The target is an HTH luxR-type domain-containing protein from Enterobacterales, possibly a single domain of it: MLNSFQSWPLRSLFPELSESQFRAAALYALGTSNREAASICCITESAIKKHLARSREALGLEDLASLRTLFNCRMLAGLYATIAELPSKSNPAVLSAV

The starting design is an 86-residue minibinder: SVERMIEIIEELAELAEKEVEKLEKAEDIDEARKKALEFAVSVFKFVLEVLGIAAKEQENKEELEERVEEIKERADELEERLEALN

The two are predicted to dock like this:
């Protein structure tokens, strides 16, 4: 699981991010310290901070607090919409069939 | 915060349980809905794994880890219920 933090269920929600950027952003947003994230990813804390900065830049954000907010809001909104079947007559897999 | 995220994920799991119940009661299985809920369960498992790691760094880690584990069990049960619909 740790080496496959690609997390394909969430990955499509963040096309702006590289895989390394996505992993760092996800760990940060969900509350993991940079030290722990570095350990999980088998890289340095400096590399984690670089990935977070580049994630922030790729998403057009000015600080890491905004990165956390955007990541969590997008993730939760997508998850909620999927569970509640919101504002589509069908889920995304069926839309192309019409 | 880690605790707030755990609370939100728990609420979404409750919603998912209601949606799975609807599938179980339907005369015909909506395969697209089943796949969507399986996707949501996959997301739950991923998020809960990370939250379990993050909880270890919190002052109330024992409480948070217990809550995370309880929600993981609910997610596993949802996965089994979805598989049983085949």

The site is largely helical and hydrophobic. The binder's first helix lies along target Leu76, Leu79, Tyr80 and Ile83, while its second runs from target Glu85 past Pro9, Leu10 and Leu30 to Glu36. All structures and outcomes here are computed, and none has been tested experimentally. Each round modifies the template, meaning the best design so far.

## Round 1: A16L

Ala16, in the binder's first helix, touches target Ile83. A16L is predicted to hurt binding severely. The variant has no reliable placement on the target, perhaps because leucine overfills the space beside Ile83.

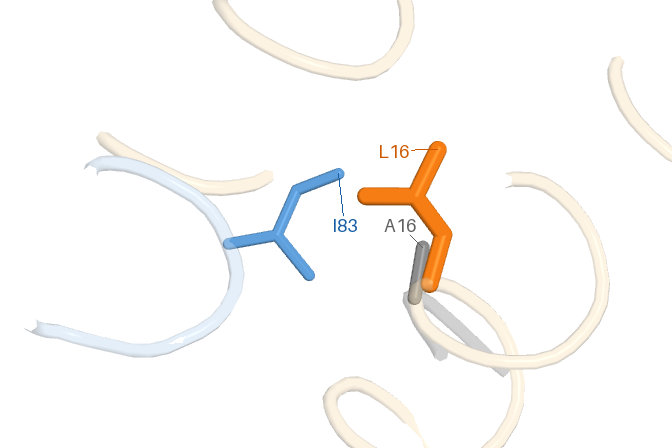
A16L overlaid on the template's pose near target Ile83, with the old side chain gray, the new one orange and target residues blue. The close-ups each come from a single predicted structure, whose polar contacts are dashed; a bond that most other predictions lack is treated as absent in the text.

## Round 2: I8A/V50I

Binder Ile8 rests on target Leu76, and Val50, in the second helix, meets target Phe5, Leu27 and Leu30. The modelled interaction gains strength with I8A/V50I, which becomes the template. Ala8 still reaches Leu76, while Ile50 keeps both its leucines and loses Phe5. Isoleucine may fill that patch better, but neither substitution can be credited alone.

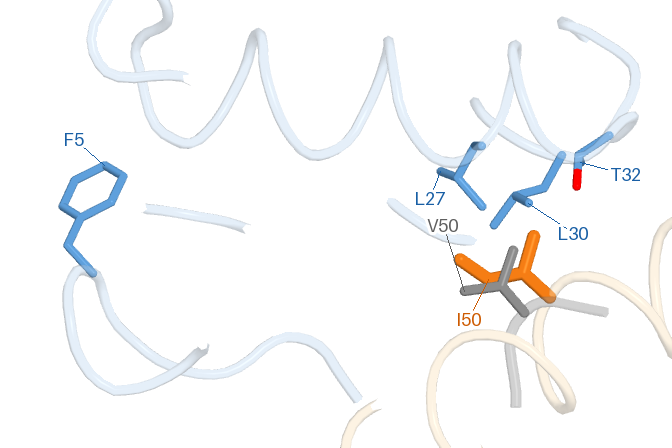
V50I with target Phe5, Leu27, Leu30 and Thr32.

## Round 3: E19K

Binder Glu19 lies against target Ile83. The predicted effect of E19K on binding is neutral, and the template stays. Lysine keeps the contact, and binder Met5 picks up target Met75. Ile83 probably meets the side chain's hydrocarbon stem, leaving the charge unimportant.

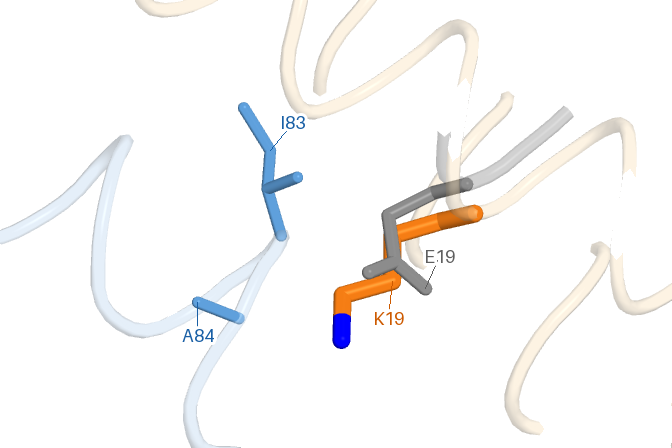
E19K with target Ile83 and Ala84.

## Round 4: A54F

Binder Ala54 sits against Gly31 in a target loop. A54F is expected to hurt binding badly, and no dependable complex emerges. Alanine facing glycine lets the backbones approach closely, likely leaving no room for a ring.

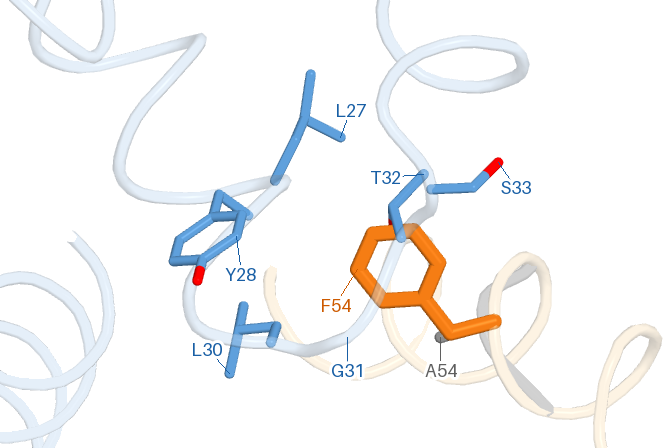
A54F overlaid on the template's pose near target Leu30, Gly31 and Thr32.

## Round 5: A16L/I53E

Binder Ala16 contacts target Ile83, and Ile53 contacts target Glu36 and Ile40. With A16L/I53E, the predicted interaction loses much of its strength and the binding position becomes uncertain. A16L does this alone, so the pair says little about Glu53.

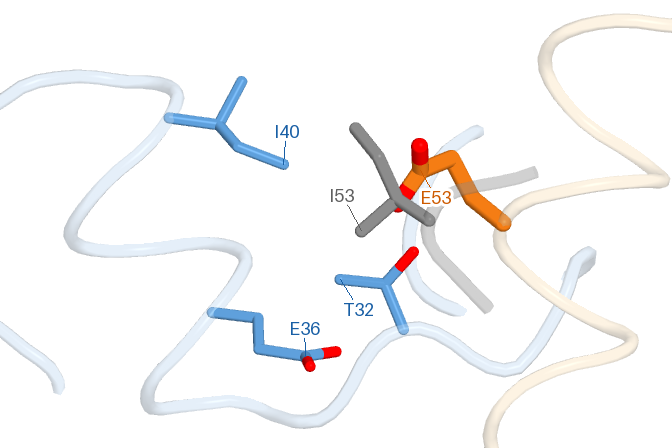
I53E with target Thr32, Glu36 and Ile40.

## Round 6: V2G

Val2, at the start of the binder's first helix, touches target Gly31. The computed effect of V2G on binding is an improvement, and it joins the template. Gly2 makes no lasting contact, but binder Met5 gains target Met75 and Ile50 gains target Leu2. Removing valine may let the helices settle, although the Met75 contact brought no benefit in round 3.

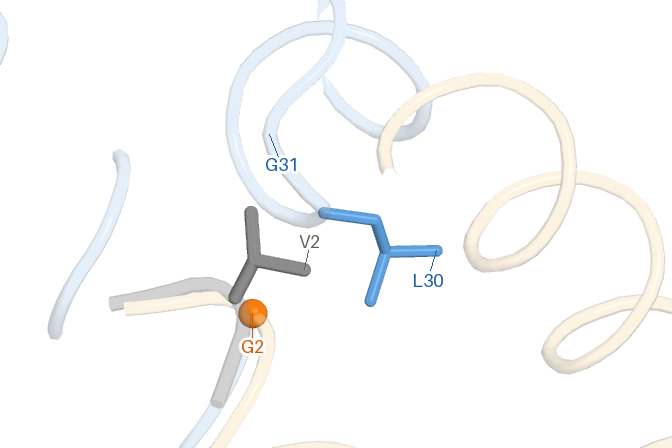
V2G with target Leu30 and Gly31.

## Round 7: A40G

Binder Ala40 presses on target Ile83 from the second helix. A40G is predicted to hurt binding greatly. Gly40 only grazes target Leu79 and Thr82, and binder Phe44 loses target Leu79 and Ile83. The methyl group probably supports this cluster, and glycine may also loosen the helix.

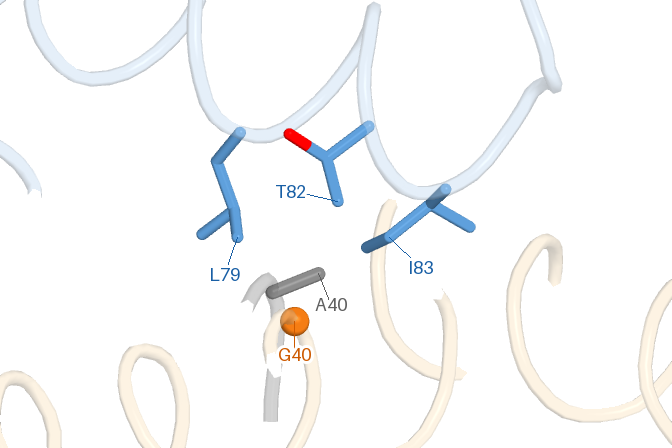
A40G with target Leu79, Thr82 and Ile83.

## Round 8: L15Y

Binder Leu15 lies against target Tyr80 and Ile83. The modelled interaction loses strength with L15Y, even though tyrosine keeps both partners and adds target Ala84. The contacts do not explain the loss, though a rigid ring may fit less comfortably.

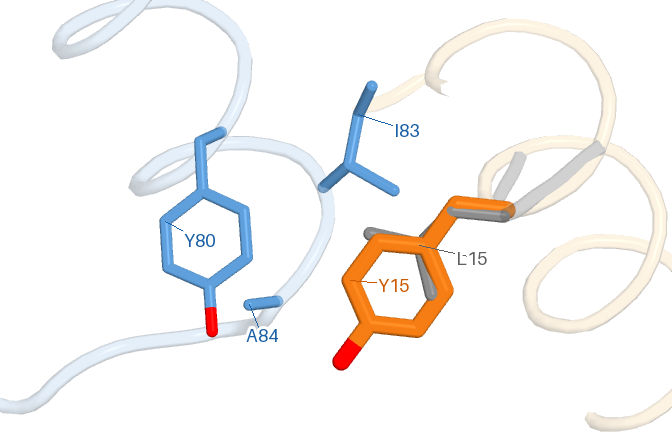
L15Y with target Tyr80, Ile83 and Ala84.

## Round 9: F39L

Phe39, in the binder's second helix, rests on target Pro9. The expected effect of F39L on binding is neutral, so Phe39 stays. Leucine holds Pro9 and also reaches target Trp8, suggesting that the phenyl ring offers nothing a smaller hydrophobic group cannot match.

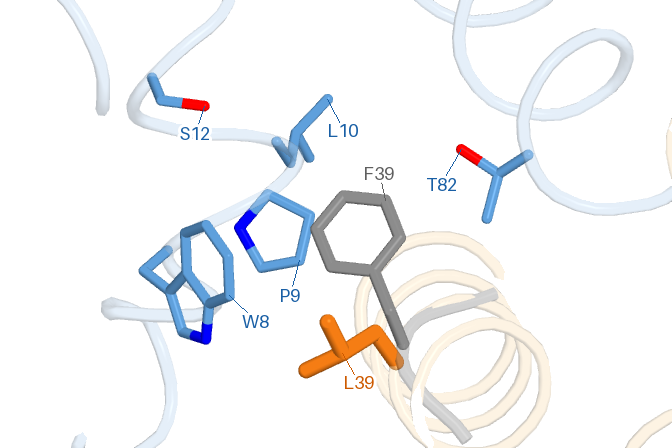
F39L with target Trp8, Pro9 and Leu10.

## Round 10: S42I

Binder Ser42 just brushes target Pro9. S42I is predicted to hurt binding. Isoleucine makes fuller contact with Pro9, but binder Phe46 loses target Leu10. The branched side chain may gain its own contact by disturbing a more useful one a turn away.

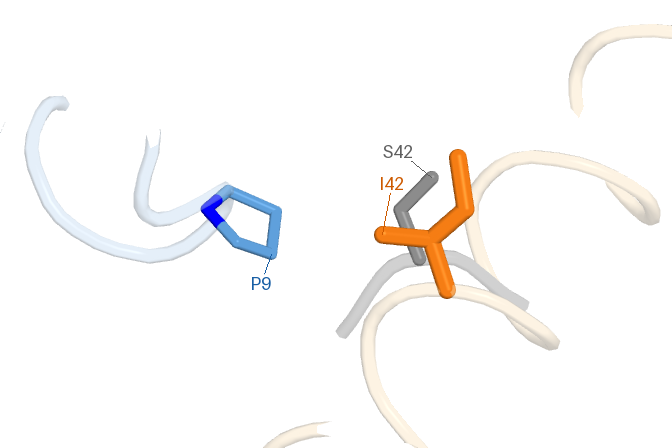
S42I with target Pro9.

## Round 11: F39W

Binder Phe39 has only target Pro9 as a partner. The computed interaction gains strength with F39W, making this the new template. Tryptophan keeps Pro9, hydrogen-bonds to its backbone, and reaches target Leu13, Leu79 and Thr82. The indole likely helps by bridging two target helices while its NH anchors it to a carbonyl.

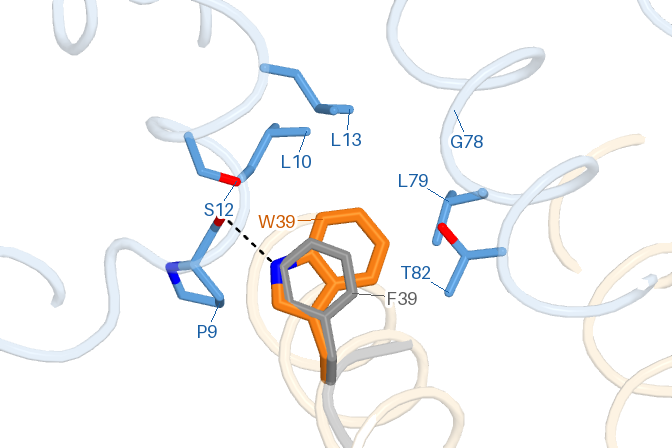
F39W with target Pro9, Leu13, Leu79 and Thr82.

## Round 12: W39Y

Binder Trp39 spans target Pro9, Leu13, Leu79 and Thr82 and bonds to the Pro9 backbone. The predicted effect of W39Y on binding is a reduction, so tryptophan stays. Tyrosine touches only Pro9 and lacks the hydrogen bond. Binder Ser42 also loses Pro9, and Phe46 loses target Phe22 and Ala26. A single ring with a hydroxyl apparently cannot reproduce the indole's fit.

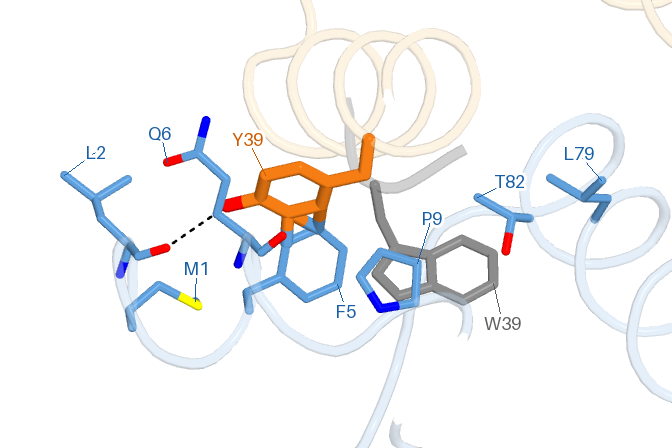
W39Y with target Pro9, Leu79 and Thr82.

## Round 13: E57N

Binder Glu57 sits near the like charge of target Glu36. E57N is not expected to change binding, and the template is kept. Asparagine hydrogen-bonds to Glu36, while binder Ile53 loses contact with that residue. The changes may cancel, or water may blunt both at this edge of the site.

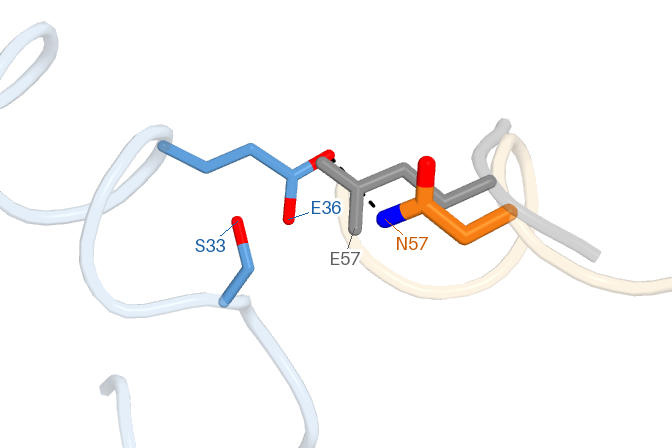
E57N with target Ser33 and Glu36.

## Round 14: M5H/A40M

Binder Met5 nestles among target Leu30, Asn72, Met75 and Leu76, and Ala40 meets target Ile83. With M5H/A40M, the modelled interaction loses strength sharply and no trustworthy arrangement is found. Histidine brings a polar ring into a mostly oily pocket, and methionine may crowd Ile83. Either or both could be responsible.

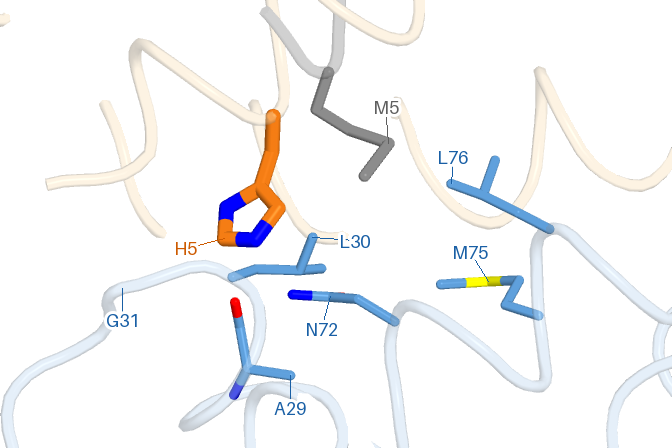
M5H with target Leu30, Asn72, Met75 and Leu76.

## Round 15: E19Q

Binder Glu19 still leans on target Ile83. The computed effect of E19Q on binding is neutral, and it is not retained. Glutamine preserves the contact, and binder Asp30 is no longer near the like charge of target Glu85. As with lysine, the stem seems to suffice.

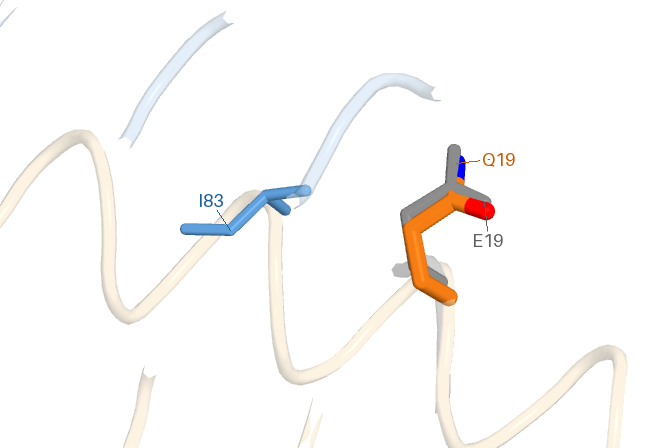
E19Q with target Ile83.

## Round 16: I53E

Binder Ile53 now touches target Leu2, Glu36 and Ile40. I53E is predicted to leave binding about the same, so Ile53 stays. Glutamate keeps Ile40, loses Leu2 and brings a negative charge near Glu36. That tolerance suggests a partly exposed position and supports A16L as the cause of the loss in round 5.

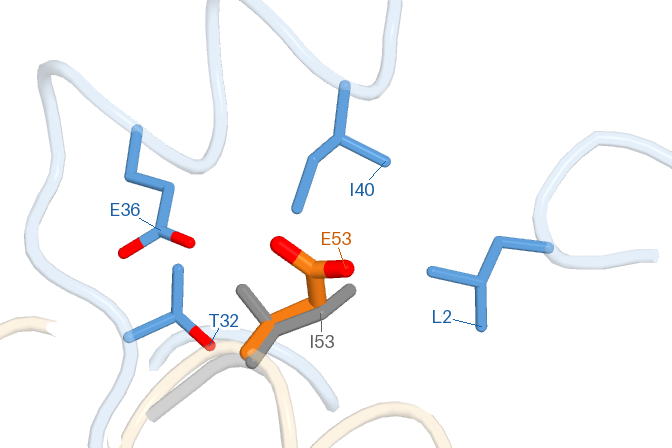
I53E with target Leu2, Glu36 and Ile40.

## Round 17: E19N/F46Y

Binder Glu19 contacts target Ile83, while Phe46 sits among target Trp8, Leu10, Phe22 and Ala26. The predicted interaction loses a great deal of strength with E19N/F46Y, and the complex cannot be modelled reliably. Burying a hydroxyl in that nonpolar pocket is the likelier cause, since position 19 accepts other polar residues. Asparagine is shorter than those, however, and neither substitution is tried alone.

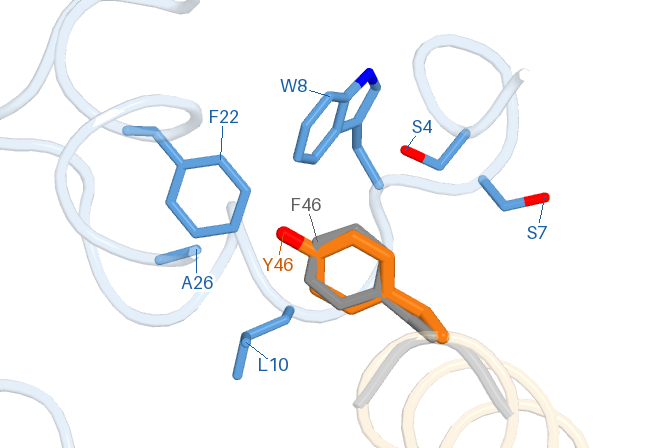
F46Y overlaid on the template's pose near target Trp8, Leu10, Phe22 and Ala26.

## Round 18: E57D

Binder Glu57 remains close to target Glu36. The expected effect of E57D on binding is neutral, leaving the template as it is. Aspartate keeps the same like-charge pairing. Together with E57N, this suggests that little depends on length or negative charge here.

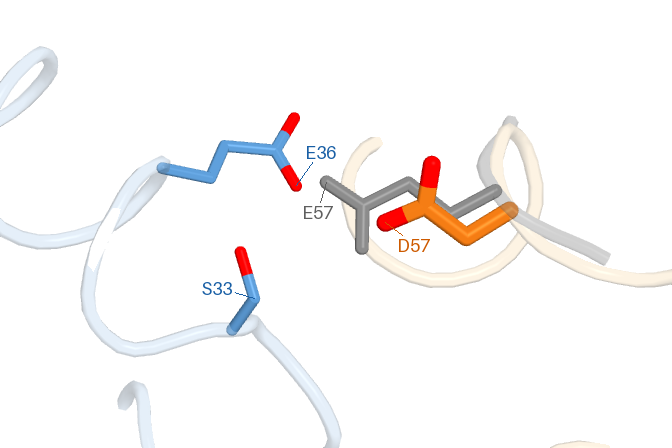
E57D with target Ser33 and Glu36.

## Round 19: S42D

Binder Ser42 now rests against target Pro9. S42D is predicted to make no real difference to binding and is not carried forward. Aspartate keeps the Pro9 contact. The position may accept compact polar groups more readily than branched bulk, though isoleucine was tried on an earlier template.

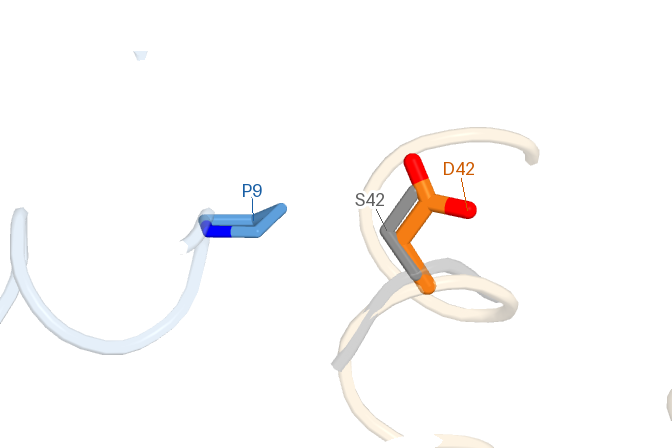
S42D with target Pro9.

## The final design

The best design comes from round 11 and carries V2G/I8A/F39W/V50I. It has a confidently modelled interface and is predicted to bind far better than the start.

Its sequence is: SGERMIEAIEELAELAEKEVEKLEKAEDIDEARKKALEWAVSVFKFVLEILGIAAKEQENKEELEERVEEIKERADELEERLEALN

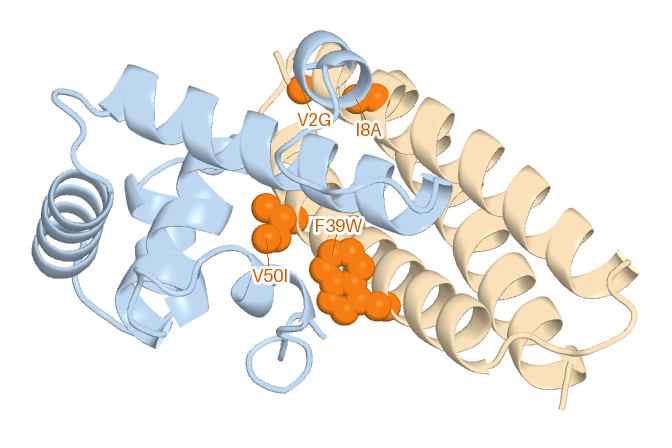
The final complex, with the target pale blue, the binder pale orange and the side chains that differ from the start as orange spheres.

## What the target wants

The predictions favor a closely fitted hydrophobic face. The clearest choice is tryptophan at binder position 39, which bonds to the backbone of target Pro9 and extends to Leu13, Leu79 and Thr82. Phenylalanine, leucine and tyrosine lack that combination.

Around it, binder Val43 and Phe44 cover target Leu79, and Phe46 fills the pocket by target Leu10 and Phe22. Binder Met5, Val47, Ile50 and Leu51 surround target Leu30, while Leu12 and Leu15 cover target Tyr80. Binder Arg33 adds a salt bridge to target Glu85 and hydrogen bonds to the backbone of Thr82 and Ile83. These roles rest mostly on modelled contacts, since few of the positions are varied alone.

Where the chains come closest, the predictions favor alanine: at binder positions 16 and 40 against target Ile83, and at 54 against target Gly31. Glycine is preferred to valine at binder position 2, and Ala8 and Ile50 are favored as a pair. Binder positions 19, 53 and 57 tolerate changes of charge with no predicted gain, as does 42 with aspartate.

The predictions argue against bulk at binder positions 16 and 54, glycine at 40, tyrosine at 15 and isoleucine at 42. Histidine at 5, methionine at 40, asparagine at 19 and tyrosine at 46 also warrant caution, though each appears only in a paired substitution.